The target was the gliding motility lipoprotein GldH from a Bacteroidales bacterium, or possibly one domain of it. Its binding site was a patch of strands and neighbouring loops, rich in aromatic residues and prolines, with a few charged side chains among them.

Target sequence: MFLKNHKWFFAVLASLLFLHTGCSAPSSAQRELVVPAVWEKGHKLTLQLSLPQLNTRYCVFLDLRVSKEYPYDYLSVVLTYAPEALSSARGQPSTDTLWLPLLPQQALRSGQFLDYRLPVNTDGIWASDSVFYWQMEHNMPQASLRGLLKAGILMKMQENGEK

Starting binder, a 77-residue minibinder: DDEEGRRDDEEFRELRRQLQQLYRKLKSAGDKNSRRLRSVEAVLESLKEAASDPDSQEIRRSAIKAARQWLRFFEAQ

Folding the sequences together gives this model.
């Protein structure tokens, strides 16, 4: 069943690139978690990412695994994020409300599920701290949301972020 | 802030009319649009919630932006 899973193959390739590029630094950080089967409004999912480099800009992607029974063509979420230093010091975290289309052409089928990698910040986030905290809550009008299986954040260095 | 608020209110009402019209069209089209119909219904509910919150112009502005993005996405199909 998993012999031809290209998503796992790409994940393995990313890992091998880190192993094979002893002269190259890692360029991304990723975390994901299992979404509760019933995701209640107001329930915050929390993720911590350790960034590989400072003083550079990271593009942000939302990774989702969605059941085929998910009833909508979109997902609305509220993302709150801050570097670790700001979360323990005076300062305000950043909050974005997103409306993410879930088009079939944007997803890769992995058998039973639809997997998405959605750009959520095209300008990028300047990283002045090596650890970022992310919180996510759904912003659908329903109190209970079903059909999301996994959710995660990928922070990837902009290709020219050191310029 | 008064000029920006007035512009947002006008855009808000226009978007609600467009989405209500779309909802009626999709509902009359029957079951073949049921996922899309549920999505338009959810977007309209979000706009209704934003309209009933008098203290939250940021929520209203965010809802306008999101609904416009969703409408463009729907029209591109």
């Amino acid at each position: 069943m998993f012999l031809k899973n290209h998503k796992w193959f790409f994940a393995v390739l990313a890992s091998l690139l880190f192993l094979h590029t002893g002269c190259s630094a890692p360029s991304s950080a990723q975390r994901e978690l299992v979404v509760p089967a019933v995701w209640e409004k107001g329930h915050k999912l929390t993720l911590q990412l350790s960034l590989p480099q400072l003083n550079t800009r990271y593009c942000v992607f939302l990774d989702l695994r969605v059941s085929k029974e998910y009833p909508y063509d979109y997902l609305s979420v509220v993302l709150t994020y801050a570097p670790e230093a700001l979360s323990s010091a005076r300062g305000q975290p950043s909050t974005d409300t997103l409306w993410l289309p879930l088009l079939p052409q944007q997803a890769l089928r992995s058998g039973q599920f639809l997997d998405y990698r959605l750009p959520v910040n095209t300008d990028g986030i300047w990283a002045s701290d090596s650890v970022f905290y992310w919180q996510m809550e759904h912003n659908m009008p329903q109190a209970s949301l079903r059909g999301l299986l996994k959710a995660g954040i990928l922070m990837k260095m902009q290709e020219n972020g050191e310029k | 802030d008064d000029e920006e608020g007035r512009r947002d209110d006008e855009e808000f009402r226009e978007l609600r009319r467009q989405l209500q019209q779309l909802y009626r069209k999709l509902k009359s089209a029957g079951d073949k649009n049921s996922r899309r119909l549920r999505s338009v219904e959810a977007v309209l509910e979000s706009l209704k919630e934003a309209a009933s919150d008098p203290d939250s112009q940021e929520i209203r502005r965010s809802a306008i932006k999101a609904a416009r993005q969703w409408l463009r996405f729907f029209e591109a199909q």

All structures and outcomes here came from computation, and no binding was measured. On the target, Tyr74, Thr97, Trp99 and Pro101 lay in strands, while Lys68, Tyr70 to Asp73, Leu103 and Pro141 lay in loops. The binder faced them with helices 2 and 3. Each design was made from, and compared with, the best one so far, called the template.

The first design carried p.Ser46Thr in helix 2, where serine lay against the target's Trp99. Compared with the template, it was predicted to enhance affinity. Threonine kept that contact, although the binder's Glu49 lost its salt bridge to the target's Lys41. The added methyl group probably gave the indole ring more nonpolar surface to rest on. This design became the template.

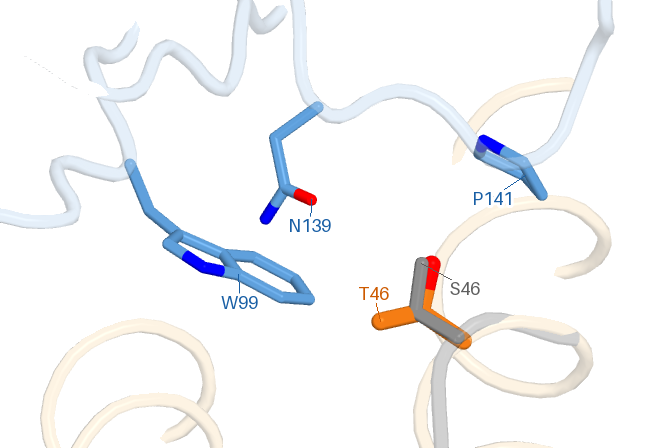
The p.Ser46Thr change near the target's Trp99, with the old side chain gray, the new one orange and target residues blue. In every panel, a dashed line is a polar contact in that particular model; the text counts only contacts that most of the models share.

Next came p.Arg35Lys. This helix 2 arginine hydrogen-bonded to the target backbone at Lys68 and Tyr70 and lay along Pro71, Tyr72 and Asp73. The variant gave predicted parity and was not adopted. Lysine retained the bond to Tyr70 and the packing on Pro71 and Tyr72, suggesting that either long, positive side chain could serve this loop.

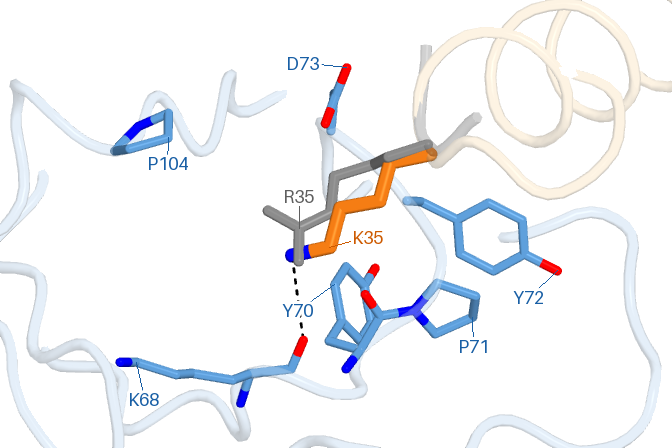
The p.Arg35Lys change beside the target's Lys68 and Tyr70 to Asp73.

The third design combined p.Arg36Ser and p.Glu45Asp in helix 2. Arg36 formed a salt bridge with the target's Asp73, and Glu45 rested on its Pro141. Here the changes lowered predicted binding. Serine hardly reached Asp73, aspartate still met Pro141, and the binder's Val43 left the target's Trp99. Losing the charge pair was a plausible cost, but either shortening could have contributed.

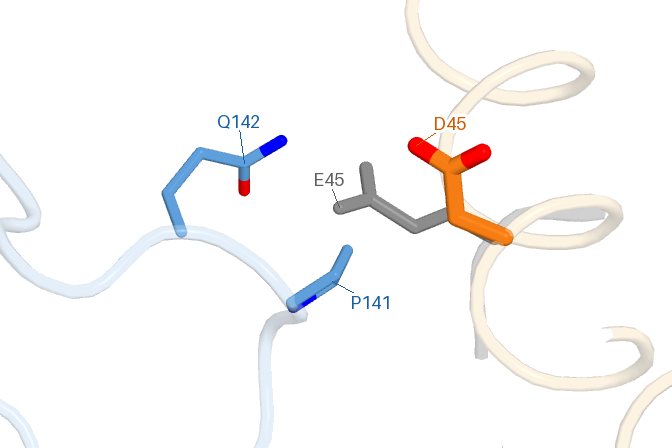
The p.Glu45Asp change near the target's Pro141 and Gln142.

Another design joined p.Arg35Asn, p.Ala42Ile and p.Ala66Pro. Arg35 held the target loop around Tyr70, Ala42 sat against the target's Tyr72, Tyr74 and Pro141, and Ala66, in helix 3, touched its Trp99. These changes severely hurt predicted binding, and the binder could not be placed reliably. Each was suspect: asparagine has little reach, isoleucine is bulky, and proline disrupts a helix.

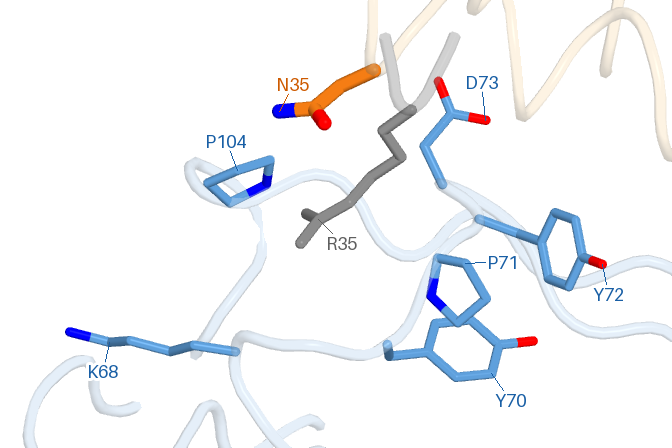
The p.Arg35Asn change, overlaid on the template's pose, beside the target's Lys68 and Tyr70 to Asp73.

With p.Ser39Asn, attention moved to a helix 2 serine that hydrogen-bonded to the backbone of the target's Asp73 and packed against Tyr74. The binder bearing it was expected to stick far worse than the template. No trustworthy arrangement of the complex emerged. A small hydroxyl so near the target's main chain probably occupied a space that an amide could not share.

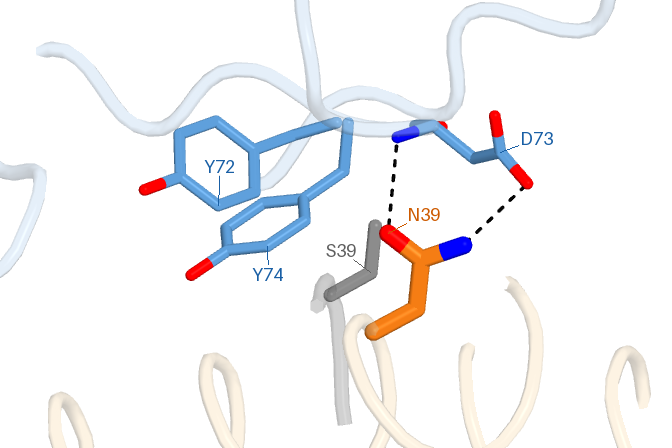
The p.Ser39Asn change beside the target's Tyr72, Asp73 and Tyr74.

The sixth design brought together p.Arg35Lys, p.Glu49Gln and p.Trp70Met. Arg35 bound the target loop as before, Glu49 in helix 2 only grazed the target's Pro141, and Trp70 in helix 3 leaned on its Tyr74. As a result of these changes, predicted affinity was gained, and all were carried forward. Lys35 bonded to the target backbone at Lys68 and Tyr70, Gln49 packed on Pro141 and bonded to its backbone, and Met70 spanned Tyr74 and Trp99. Unlike glutamate, glutamine can donate a hydrogen bond, and flexible methionine adapts well to aromatic rings. Since Lys35 alone had been neutral, those two were the likelier contributors, though they were not separated.

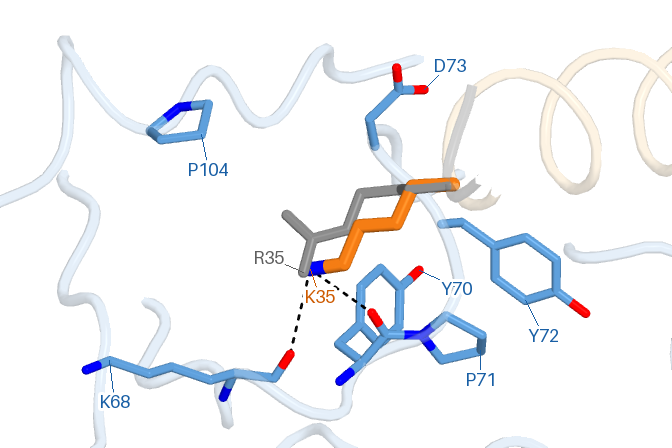
The p.Arg35Lys change against the target's Lys68, Tyr70, Pro71 and Tyr72.

The change p.Phe73Gly removed a helix 3 ring that covered the target's Asp73, Pro101 and Leu103. Relative to the template, it was predicted to reduce affinity. Glycine made no lasting contact, and the binder's Arg36 stopped packing on the target's Asp73. The nonpolar patch around Pro101 had apparently been left uncovered.

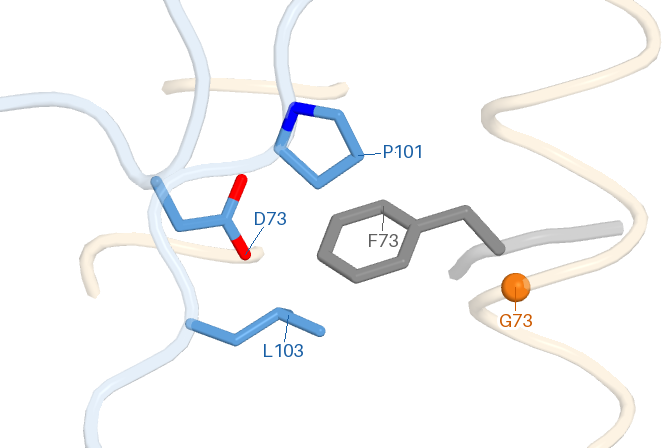
The p.Phe73Gly change near the target's Asp73, Pro101 and Leu103.

The pair p.Arg36Gln and p.Ser39Asp altered two partners of the target's Asp73: Arg36 made the salt bridge, and Ser39 hydrogen-bonded to both its backbone and side chain. This variant showed a large predicted loss, with no dependable binding pose. Removing a positive charge and adding a negative one beside Asp73 probably turned attraction into repulsion, and aspartate may also have been too large for position 39.

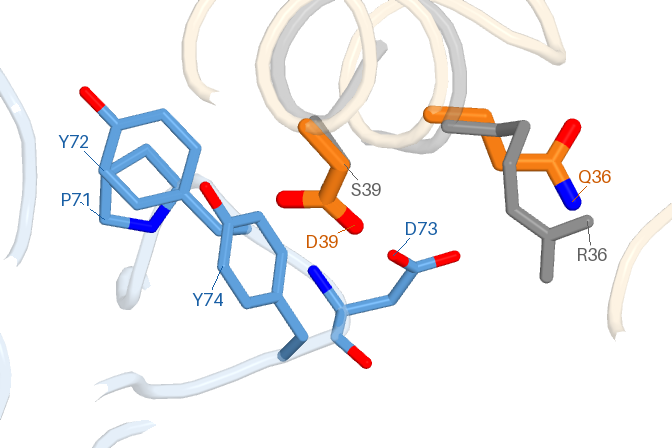
The p.Ser39Asp and p.Arg36Gln changes, overlaid on the template's pose, near the target's Pro71 to Tyr74.

The ninth design paired p.Val43Ala with p.Phe73Glu. Val43 in helix 2 touched the target's Tyr74, and Phe73 covered its Asp73, Pro101 and Leu103. Here modelled binding fell sharply. Ala43 met Trp99 and made a backbone hydrogen bond to Tyr74, but Glu73 only brushed Pro101 and Leu103, and the binder's Gln49 let go of Pro141. A carboxylate seemed ill suited to a nonpolar patch next to an aspartate, although the smaller residue at 43 may have shared the blame.

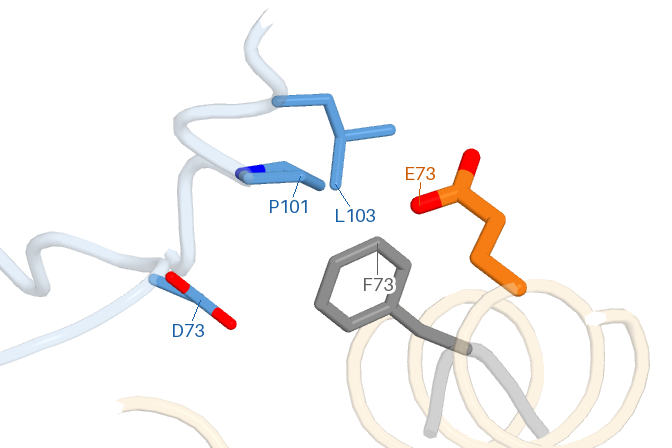
The p.Phe73Glu change near the target's Asp73, Pro101 and Leu103.

Then came p.Lys35Asp with p.Arg36Leu. Lys35 bonded to the target backbone at Lys68 and Tyr70, and Arg36 paired with its Asp73. The changes were computed to hurt binding badly, leaving the binder's position uncertain. Aspartate cannot donate hydrogen bonds to backbone carbonyls, and leucine cannot form a salt bridge, so both attachments to the loop were probably lost.

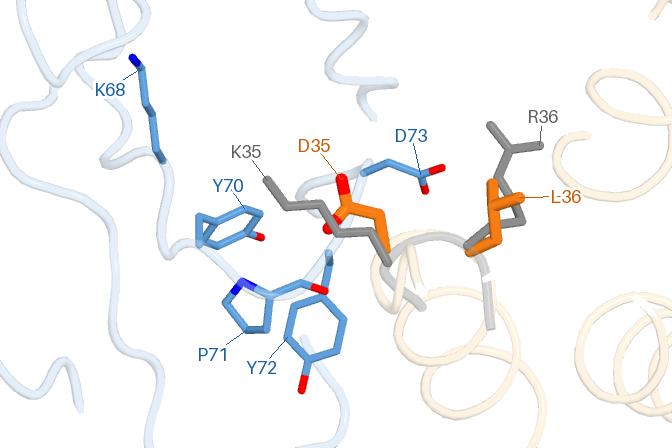
The p.Lys35Asp and p.Arg36Leu changes, overlaid on the template's pose, beside the target's Lys68 and Tyr70 to Asp73.

The change p.Arg38Ala trimmed a helix 2 arginine that bonded to the backbone of the target's Pro71 and packed on Pro71 and Tyr72. The binder bearing it was predicted to stick about as well as the template, which stayed in place. Alanine kept only the Tyr72 contact. The arginine's hydrogen bond apparently added little, a reminder that a visible contact need not be a valuable one.

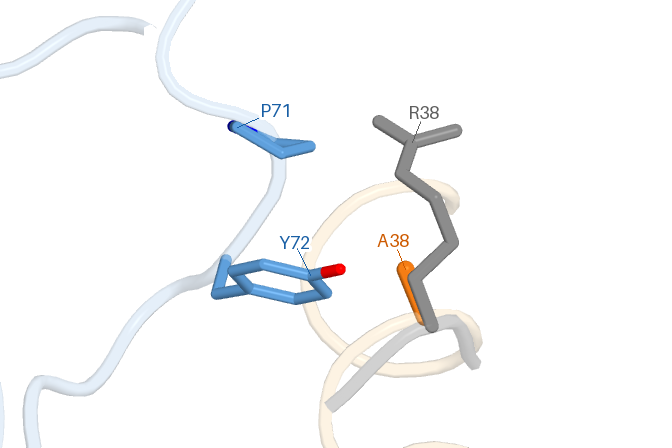
The p.Arg38Ala change beside the target's Pro71 and Tyr72.

The twelfth design carried p.Glu45Asp alone, at the binder residue resting on the target's Pro141. As a result, much predicted affinity was lost. Aspartate now scarcely touched the proline. Having the same charge but one methylene fewer, it suggested that glutamate's length mattered, though so small a contact did not fully explain so large a drop.

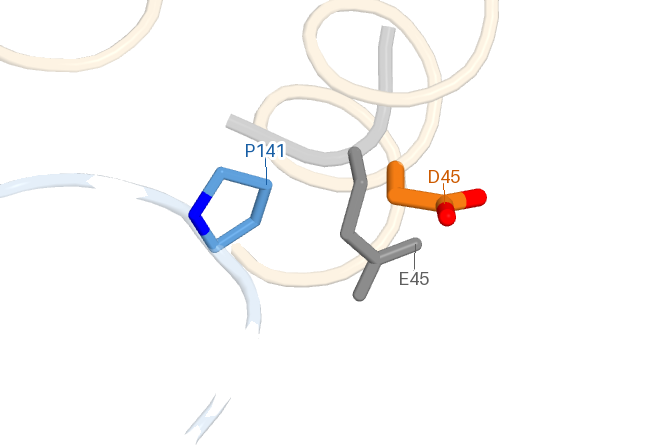
The p.Glu45Asp change beside the target's Pro141.

In helix 3, p.Ser62Asn was combined with p.Phe73Val. Ser62 had no consistent partner, whereas Phe73 covered the target's Asp73, Pro101 and Leu103. Against the template, the pair was predicted to enhance affinity, and both were retained. Asn62 reached the target's Thr97, and Val73 stayed on Pro101. The binder's Val43 and Gln69 gained contact with the target's Trp99, while Thr46 lost it. Valine perhaps supplied enough nonpolar cover while asparagine extended the interface along the strand, but neither was tested alone.

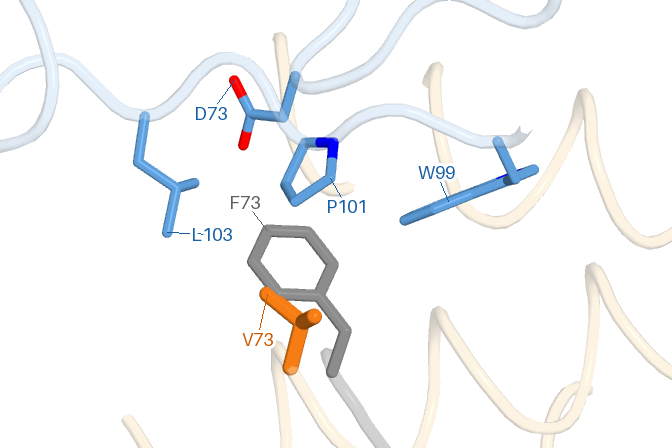
The p.Phe73Val change near the target's Asp73, Trp99, Pro101 and Leu103.

The following design introduced p.Ala42Val, p.Gln49Leu and p.Gln77Tyr. Ala42 nestled among the target's Tyr72, Tyr74 and Pro141, Gln49 bonded to the Pro141 backbone, and the terminal Gln77 skimmed the target's Leu103 and Gln105. The variant gave a large predicted loss. Val42 kept the same neighbours and Tyr77 packed on Leu103, but Leu49 made no stable contact. Crowding at 42 or the missing hydrogen bond at 49 could have been responsible.

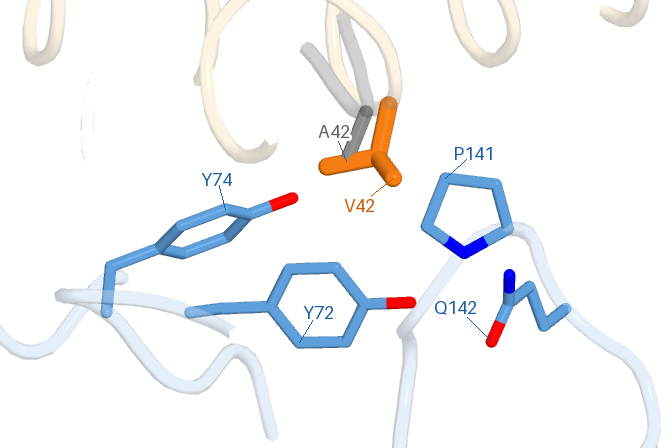
The p.Ala42Val change among the target's Tyr72, Tyr74, Pro141 and Gln142.

With p.Glu45His, a ring replaced the glutamate lying on the target's Pro141. Here the change lowered predicted binding. Histidine still touched the proline, but the binder's Gln49 lost its hold there and Val43 left the target's Trp99, despite a new bond from the binder's Lys65 to the Thr97 backbone. Like aspartate, histidine may have lacked the slender, flexible reach that suited this spot.

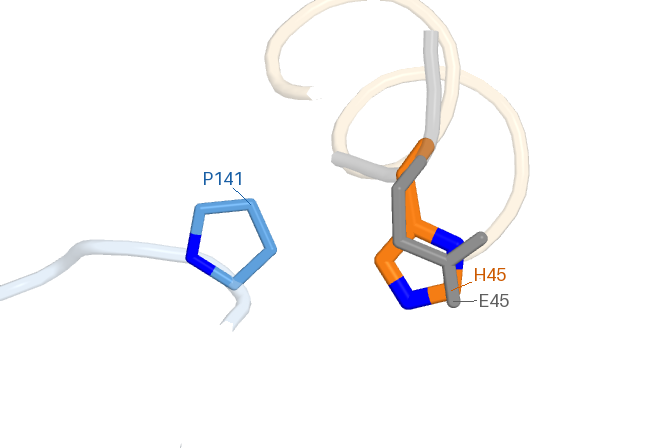
The p.Glu45His change beside the target's Pro141.

Next, p.Gln49Trp replaced the glutamine that packed on the target's Pro141 and bonded to its backbone. The change hurt predicted binding. Tryptophan found no lasting partner, just as leucine had not. This position seemed to reward a well-placed polar group more than hydrophobic bulk.

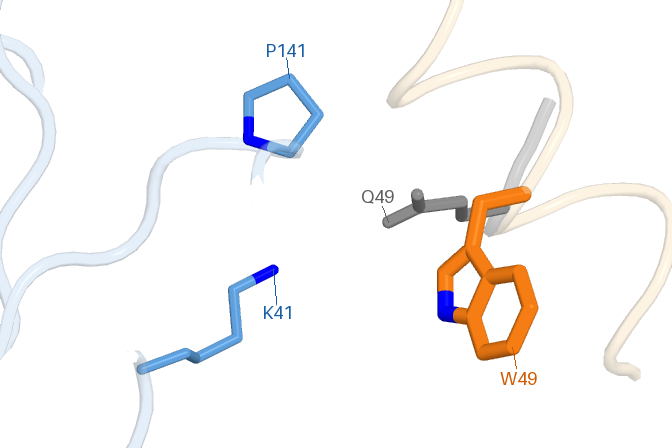
The p.Gln49Trp change near the target's Lys41 and Pro141.

A further design combined p.Arg38Gln, p.Ala42Ile and p.Asn62Phe. Arg38 contacted the target's Pro71 and Tyr72, Ala42 its Tyr72, Tyr74 and Pro141, and Asn62 its Thr97. This binder was expected to stick far worse than the template, and no reliable complex was obtained. Because position 38 had tolerated alanine, added bulk at 42 or 62 was the likelier cause. Every enlargement of Ala42 had accompanied a large loss, though always alongside other changes.

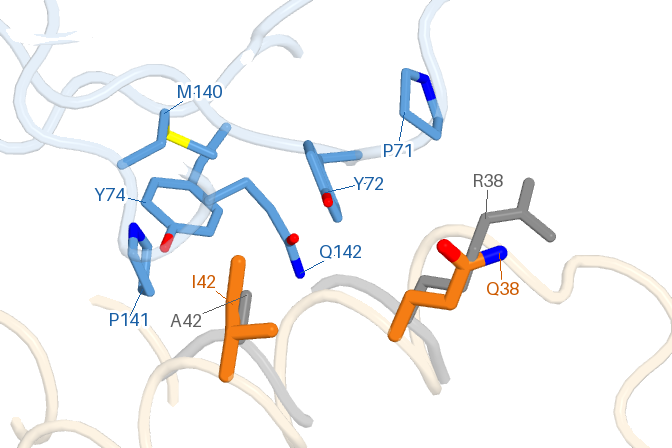
The p.Ala42Ile and p.Arg38Gln changes near the target's Pro71, Tyr72, Tyr74 and Pro141.

The change p.Ala66Gly removed the helix 3 methyl group that pressed on the target's Trp99. As a result, predicted affinity was gained, and the change was kept. Glycine itself made little contact, but the binder's Thr46 returned to Trp99 and Met70 reached the target's Pro101, while Gln69 stopped packing on Trp99. Although glycine usually weakens a helix, the freed space may have let neighbouring side chains settle better around the indole.

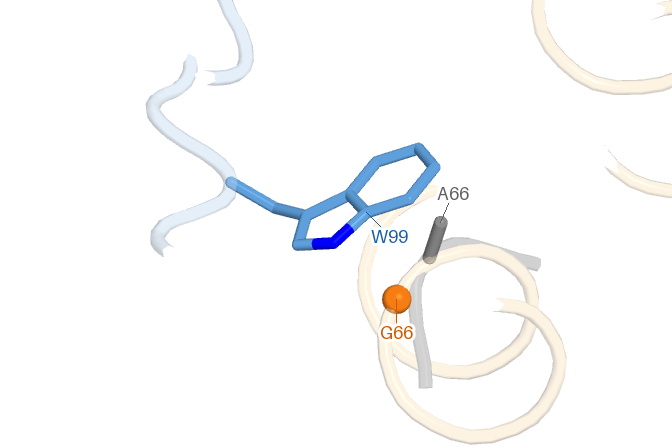
The p.Ala66Gly change beside the target's Trp99.

That design was the best overall and was predicted to bind far better than the start, with a confidently modelled interface. It carried p.Arg35Lys, p.Ser46Thr, p.Glu49Gln, p.Ser62Asn, p.Ala66Gly, p.Trp70Met and p.Phe73Val.

Final sequence: DDEEGRRDDEEFRELRRQLQQLYRKLKSAGDKNSKRLRSVEAVLETLKQAASDPDSQEIRRNAIKGARQMLRVFEAQ

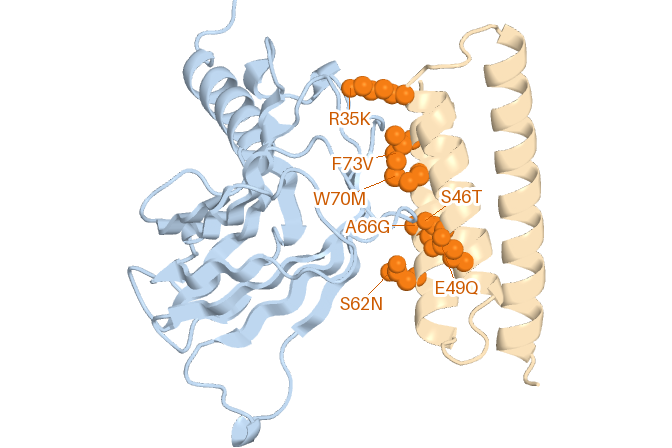
The whole final complex, with the target pale blue, the binder pale orange and side chains differing from the start as orange spheres.

Along the target loop from Lys68 to Asp73, the predictions favored lysine or arginine at binder position 35, arginine at 36 and a small serine at 39, while Arg38 was dispensable. Near the target's Pro141, they favored alanine at binder position 42, glutamate at 45 and a hydrogen-bonding glutamine at 49. Across the target's Tyr74, Thr97, Trp99 and Pro101, they favored modestly sized binder side chains: valine at 43, threonine at 46, asparagine at 62, glycine at 66, methionine at 70 and a nonpolar residue such as valine at 73. The preferences at 36, 42, 43, 62 and 70 rested only on combined changes and were less certain. The predictions argued against acidic residues near the target's Asp73, larger side chains at binder positions 39 and 42, aspartate or histidine at 45, hydrophobic bulk at 49, and leaving the target's Pro101 uncovered.